The target is a recombinase from Gemmata.

Target sequence: MRLHQQTEWEALGLMCELSKEAKARIGTGTVKMAGDDANYKSMKDEEFFNFFAGILNHAQKRILRIQEDRGIKGRARRKANPISLRDGVVQLLKKHGRLNVKQIADLMISELNFDTESTGERWKRSVYQGGIVPLLKSFKIKKDSDRHYFVD

Starting minibinder sequence: SLKEEAIETLKDFGKDVDEVEEGAEKLKDIALEKFRRAGFDIDAEALKDQIFIILAEIDLDDPDAFKEILDYVRSQ

Computed backbone of the complex, before any changes:
């Protein structure tokens, strides 16, 4: 593998491997710690690597969730609701003008009767990833300096 | 860059970018020292950028989890 061509997924995988190896070296005593508090340091370092591994695992799951929201799962949600996420976003912006992410997400439920399995922060992320981002990339909507979206 | 995209997403969601930056810097410093003690030297700039992206996504998906991480690194 060429180091200068690492992707986010590859860099994260390397970090996971290094974190697991570091924890193993501490747990087997392969790396000797020095000083009067060596046992305490070893315990604290092991606790850190457990904590850090949890953080890295969250990042791996995030990449998979984004792909699902943009792919087949996102399309299946559109079948369960009256219109697609993208069409819903465009309708709201044509009707209300300029809206931010929270306003769009809330109005999709209250005005467009979207029935979502997700609520709160996850629903906003789904609307952003499945609706707003694709519309921005296809130049069907724009964002202003106050982070409000609109149909141009 | 991926970090720039994460910053823009944080701003679009009304998140505190400076708080995520603080969390990433502190977590990077802790991680570098723990890795060094385990026998690994990791590029600090690359580690910080990856941690920033990770913490941004946690803050976006689970703000309570981000707060716990931030509290942890601030207490060290």
């Amino acid at each position: 593998m060429r180091l200068h061509q690492q992707t986010e997924w590859e860099a994260l995988g390397l970090m996971c491997e290094l974190s697991k190896e570091a924890k193993a070296r501490i747990g087997t005593g392969t790396v000797k710690m020095a000083g009067d508090d060596a046992n305490y340091k070893s315990m604290k370092d092991e606790e850190f690597f457990n904590f850090f591994a949890g953080i890295l695992n969250h990042a791996q799951k995030r990449i998979l969730r984004i792909q699902e929201d943009r792919g087949i799962k996102g399309r299946a949600r559109r079948k369960a609701n009256p219109i697609s996420l993208r069409d819903g976003v465009v309708q709201l912006l044509k009707k209300h003008g300029r809206l931010n992410v929270k306003q769009i997400a809330d109005l999709m439920i209250s005005e467009l009767n979207f029935d979502t399995e997700s609520t709160g922060e996850r629903w906003k992320r789904s609307v952003y990833q499945g609706g707003i981002v694709p519309l921005l990339k296809s130049f069907k909507i724009k964002k202003d300096s106050d982070r409000h979206y609109f149909v141009d | 860059s991926l970090k720039e995209e994460a910053i823009e997403t944080l701003k679009d969601f009304g998140k505190d970018v400076d708080e995520v930056e603080e969390g990433a810097e502190k977590l990077k410093d802790i991680a570098l020292e723990k890795f060094r003690r385990a026998g690994f030297d990791i590029d600090a700039e690359a580690l910080k950028d990856q941690i920033f992206i990770i913490l941004a996504e946690i803050d976006l998906d689970d703000p309570d989890a981000f707060k716990e991480i931030l509290d942890y690194v601030r207490s060290q």

All structures and effects on binding described here were predicted by computation, not measured.

## Round 1

The binder mutations L2->I and D12->G made the modelled interface deteriorate sharply. L2 had touched target E8, while D12 had hydrogen-bonded to target Y128 and Y149 and formed salt bridges with K143 and R147. The variant could not be placed reliably. Glycine removes the carboxylate and tends to destabilize helices, making it the likelier cause.

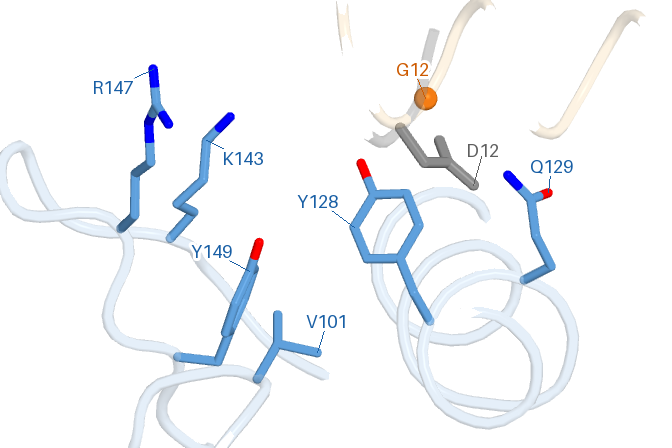
D12->G near target Y128, K143, R147 and Y149, with the old side chain gray, the new one orange and target residues blue. These views use one predicted model apiece and draw its polar contacts as dashes; a bond that most other predictions lack is treated as absent in the text.

## Round 2

With I30->W and K34->F in helix 2, the design was far inferior by the score. W30 still met target F48, but F34 lacked the lysine's salt bridge to target D45. Binder L27 and A31 also lost contact with F48, suggesting that the bulky rings disturbed the packing.

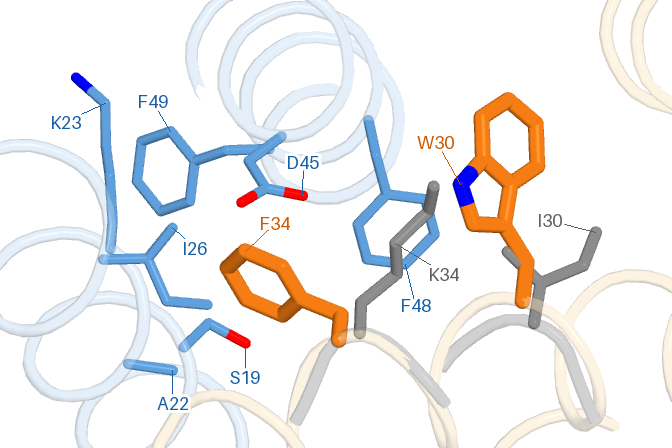
K34->F and I30->W with target A22, I26, D45 and F48.

## Round 3

L2->Y and A38->E gave an inferior modelled interface. Y2 lost the leucine's contact with target E8. E38 kept the backbone hydrogen bond to target R25 but packed against F49 instead of A22, a hydrophobic setting that may suit a carboxylate poorly.

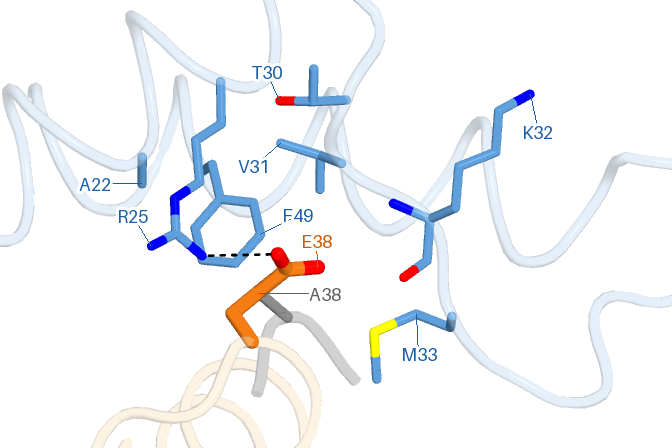
A38->E with target A22, R25 and F49.

## Round 4

After A6->R and I30->V, the modelled interface improved, and this became the best design so far. A6 had made no consistent contact, whereas R6 lay near the like charges of target R62 and R125. V30 retained the packing on target F48. Neither explains the gain, although binder Q50 newly reached target A11 and binder D61 hydrogen-bonded to target H58.

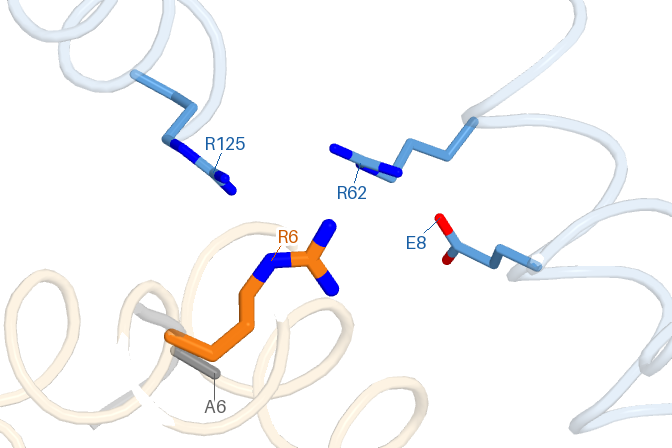
A6->R with target E8, R62 and R125.

## Round 5

The combination of T9->I, L47->A and Y72->E was inferior by the score. I9 met target Y128 as threonine had, but A47 no longer reached target L3, and E72 kept target F51 while losing F48. The binder shifted, plausibly because it had less hydrophobic surface and a charge beside an aromatic patch.

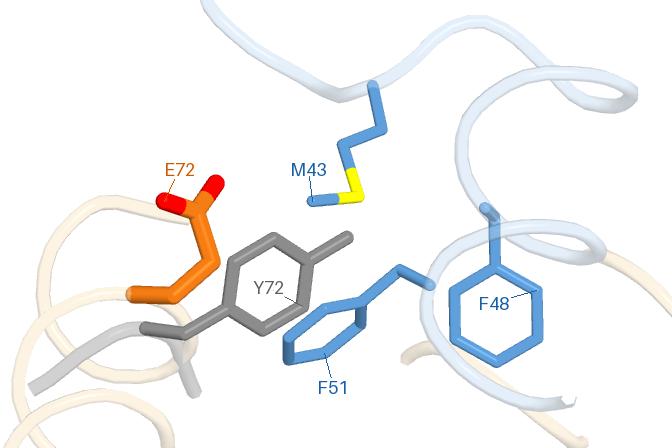
Y72->E with target F48 and F51.

## Round 6

I58->F and I69->T improved the modelled interface and were carried forward. In helix 3, I58 had touched only target H58, whereas the larger F58 also covered I55 and A59. In helix 4, T69 kept target F51 but released I55. The ring may have filled space beside the smaller threonine, though their contributions were not separated.

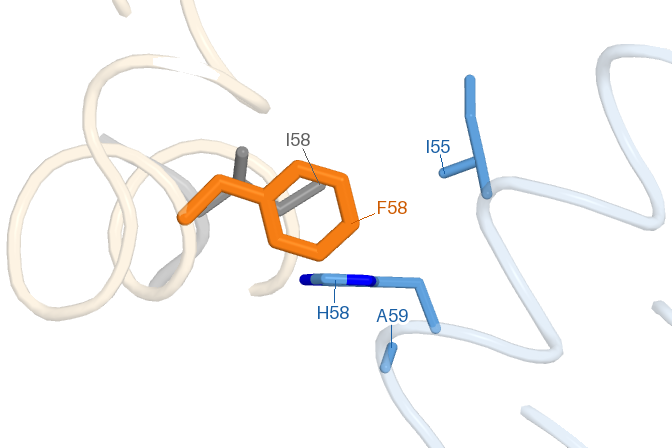
I58->F with target I55, H58 and A59.

## Round 7

L2->S, K34->R and Q50->F left the score essentially unchanged and were not retained. S2 hydrogen-bonded to target E8, where leucine had by then no stable contact, and R34 preserved the salt bridge to target D45. F50 kept the glutamine's contacts with target A11 and M15 but not L3. Binder E57 lost target R62, possibly offsetting any gain.

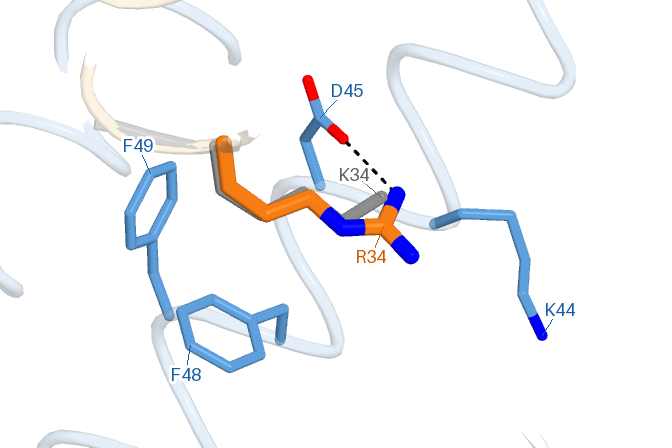
K34->R with target K44, D45, F48 and F49.

## Round 8

The modelled interface deteriorated greatly with K15->L and K67->R. K15, in a binder loop, had formed a salt bridge with target E121, which leucine cannot do. R67 gained one with target D37, but the binder moved and its E57 separated from target R62. The new charge pair apparently did not compensate.

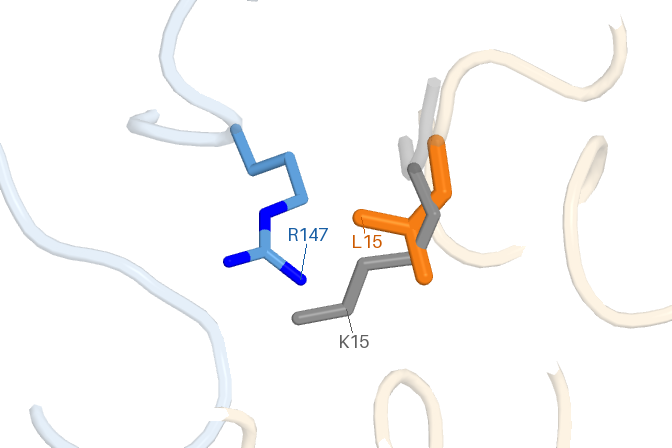
K15->L near target R147, with the old binder superimposed on the new pose.

## Round 9

R6->P with K34->R was far inferior by the score. The binder adopted a different pose, with P6 against target E8 and R34 adding hydrogen bonds to the target backbone at Y40, K41 and M43. Since R34 had been tolerated in round 7, distortion of helix 1 by proline was the more probable cause.

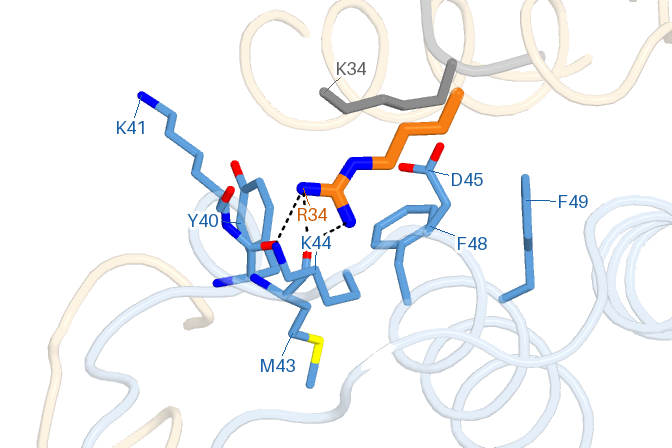
K34->R with target Y40, K41, M43 and D45, with the old binder superimposed on the new pose.

## Round 10

A31->V and R37->K caused a large deterioration of the modelled interface. V31 added target F52 to its contact with F48, and K37 kept the salt bridge to target D45. Binder I51 lost target F52 and binder K15 lost target E121. Valine may have crowded the site, but the contacts do not readily explain so large an effect.

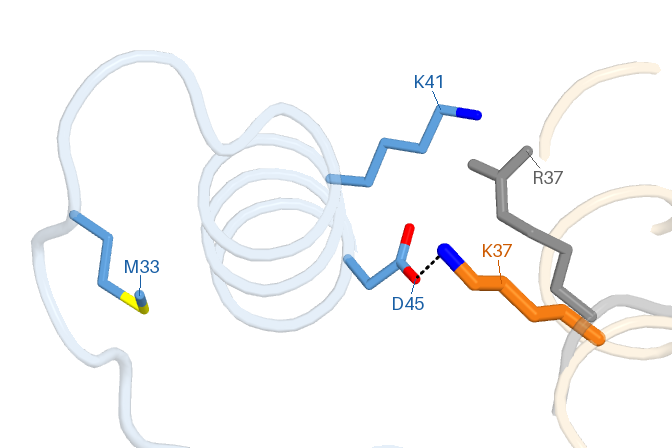
R37->K with target M33, K41 and D45.

## Round 11

V30->L and K34->R made no appreciable difference to the score and were not kept. L30 packed on target F48 as valine had, and R34 again paired with target D45. Binder A31 gained target F52 while binder I51 lost it, consistent with packing that was redistributed without net benefit.

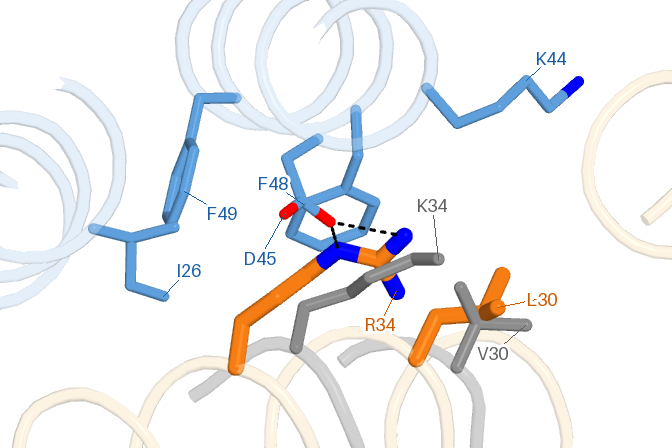
K34->R and V30->L with target I26, D45, F48 and F49.

## Round 12

With T69->Y and Y72->W, the modelled interface deteriorated. Y69 extended from target F51 to G54, I55 and H58, hydrogen-bonding to the histidine. W72, however, lost the tyrosine's hold on target F48 and F51. The pose shifted, suggesting that helix 4 could not accommodate both enlarged side chains there.

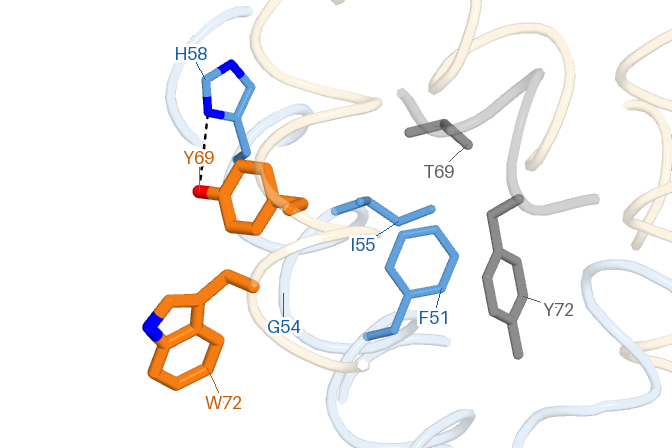
T69->Y and Y72->W with target F51, G54, I55 and H58, with the old binder superimposed on the new pose.

## Round 13

The variant carrying F35->L and F40->Y was greatly inferior by the score. F35 had nestled among target L18, S19, A22, F49 and F52, and loop residue F40 had covered L18, E21, A22 and R25. Neither replacement held a stable contact, and binder A38 also came away as the pose shifted. The phenylalanines probably anchored this region together.

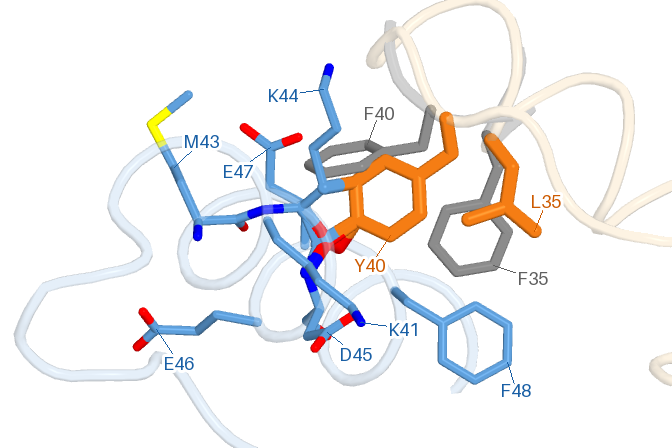
F40->Y and F35->L near target K44, D45 and F48, with the old binder superimposed on the new pose.

## Round 14

D12->M and I53->N led to a severe deterioration of the modelled interface. As in round 1, no reliable pose emerged. I53 had only grazed target E8, whereas D12 had bonded to target Y128, Y149, K143 and R147. Methionine suits helices, so the missing carboxylate offered a common explanation for both rounds.

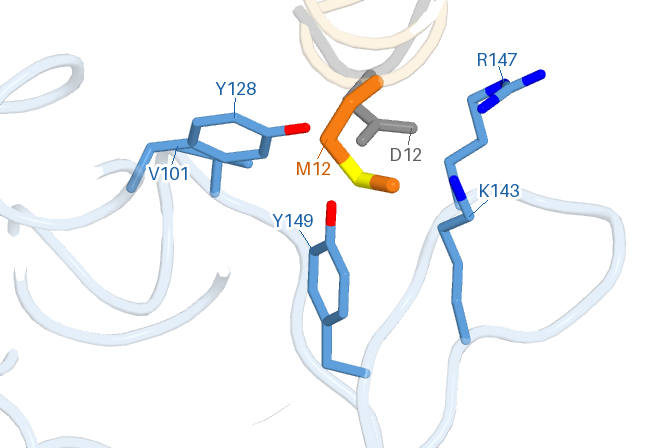
D12->M with target Y128, K143, R147 and Y149, with the variant superimposed on the earlier pose.

## Round 15

K34->R, Q50->F and E57->D produced a superior modelled interface and became part of the best design so far. R34 kept the lysine's contacts. F50 added target L12 and L56 to L3, A11 and M15, a hydrophobic pocket well suited to an aromatic ring. D57 retained salt bridges to target R62 and R125 despite approaching target E8. R34 and F50 had brought no gain alongside S2 and E57 in round 7, so the benefit appeared to depend on context.

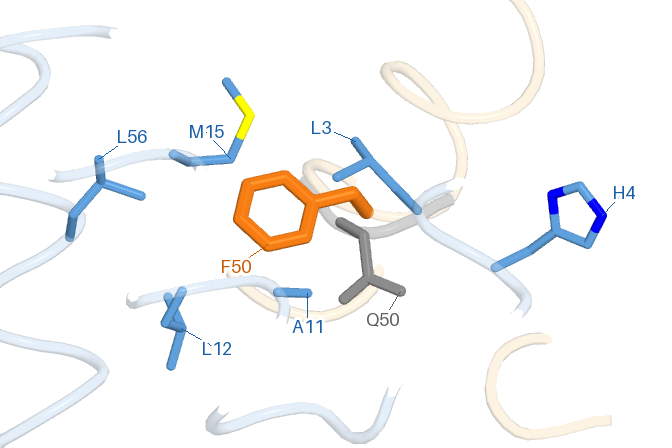
Q50->F with target L3, A11, L12, M15 and L56.

## Round 16

T9->I with D43->A was inferior by the score. I9 preserved the packing on target Y128, and A43 lost only a marginal loop contact with target M1. These changes did not explain the decline, although isoleucine at position 9 had also accompanied one in round 5.

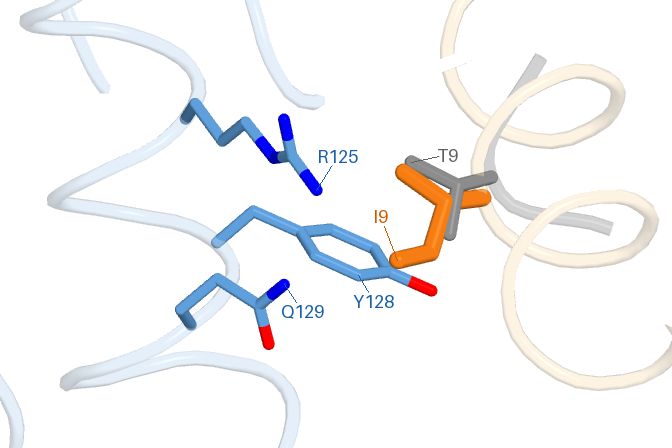
T9->I with target R125, Y128 and Q129.

## Round 17

Following F35->L and R37->I, the modelled interface deteriorated markedly. L35 retained only target F49, giving up M15, L18, S19, A22 and F52. I37 touched target M33 but could not replace the salt bridge to D45. As in round 13, leucine seemed a poor fit for the phenylalanine's site.

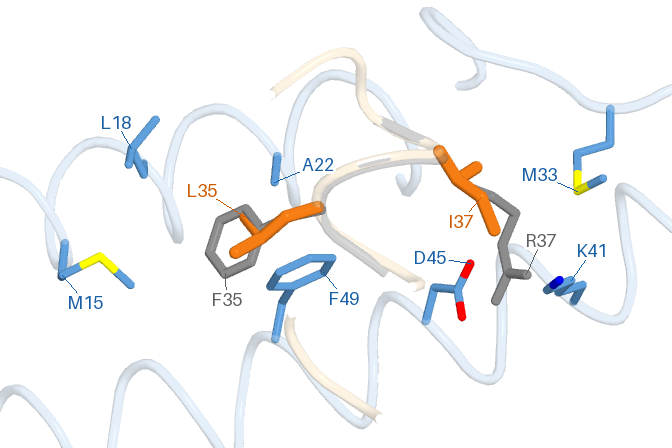
F35->L and R37->I with target M15, L18, M33, D45 and F49.

## Round 18

D57->V and T69->S gave a design far inferior by the score. V57 packed against target A59, R62 and I63 but forfeited the salt bridges to R62 and R125. S69 only brushed target F51 and I55, where threonine had packed on F51. Lost charge pairing and looser packing could both have contributed.

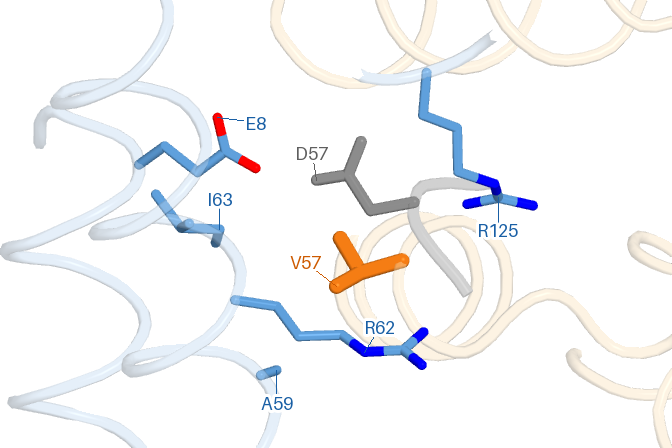
D57->V with target A59, R62, I63 and R125.

## Round 19

The modelled interface deteriorated steeply with D61->E and D62->A. E61 added target R122 to its salt bridges with R62 and R125, while binder position 62 stayed marginal to target H58. Binder K15 lost target E121 and binder F58 lost target A59. The longer side chain or the altered loop may have disturbed this packing, but the cause was unclear.

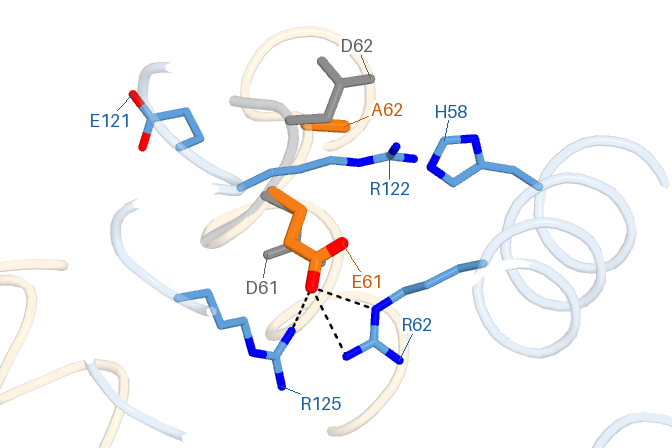
D61->E and D62->A with target H58, R62, R122 and R125.

## Final design

The best design overall came from round 15 and carried A6->R, I30->V, K34->R, Q50->F, E57->D, I58->F and I69->T. Its interface was confidently predicted and far superior to the starting one by the score. In this model, R6 also formed a salt bridge with target E8.

Final sequence: SLKEERIETLKDFGKDVDEVEEGAEKLKDVALERFRRAGFDIDAEALKDFIFIILADFDLDDPDAFKETLDYVRSQ

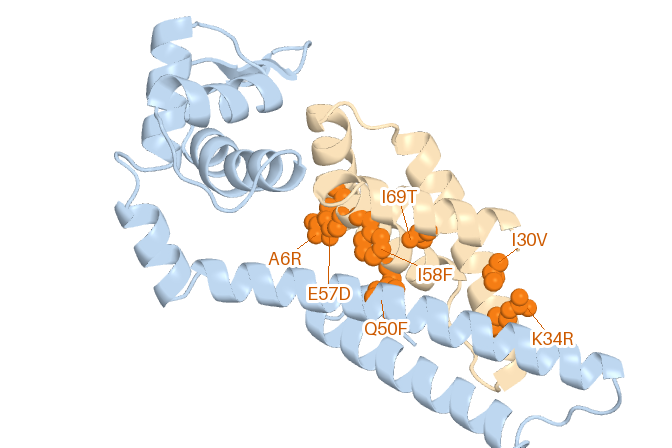
The final complex, with the target pale blue, the binder pale orange and side chains that differ from the start as orange spheres.

Because mutations were always combined, preferences at single positions remained inferences. The predictions favored aromatic residues on the target's hydrophobic surface: binder F35 and F40 around target L18 and A22, F50 in the pocket of L12, M15 and L56, F58 over I55 and A59, and Y72 against F48 and F51. Modestly sized side chains suited binder positions 30, 31 and 69. Binder F13 and T9 covered target Y128, though F13 was never varied.

Around this packing, the predictions favored complementary charges: binder D12 facing target K143 and R147, aspartates at 57 and 61 facing R62 and R125, K15 facing E121, and R37 with a basic residue at 34 facing D45. They disfavored variants that removed these charges, put leucine at 35, placed glycine or proline in helix 1, or introduced tryptophan at 30 or 72.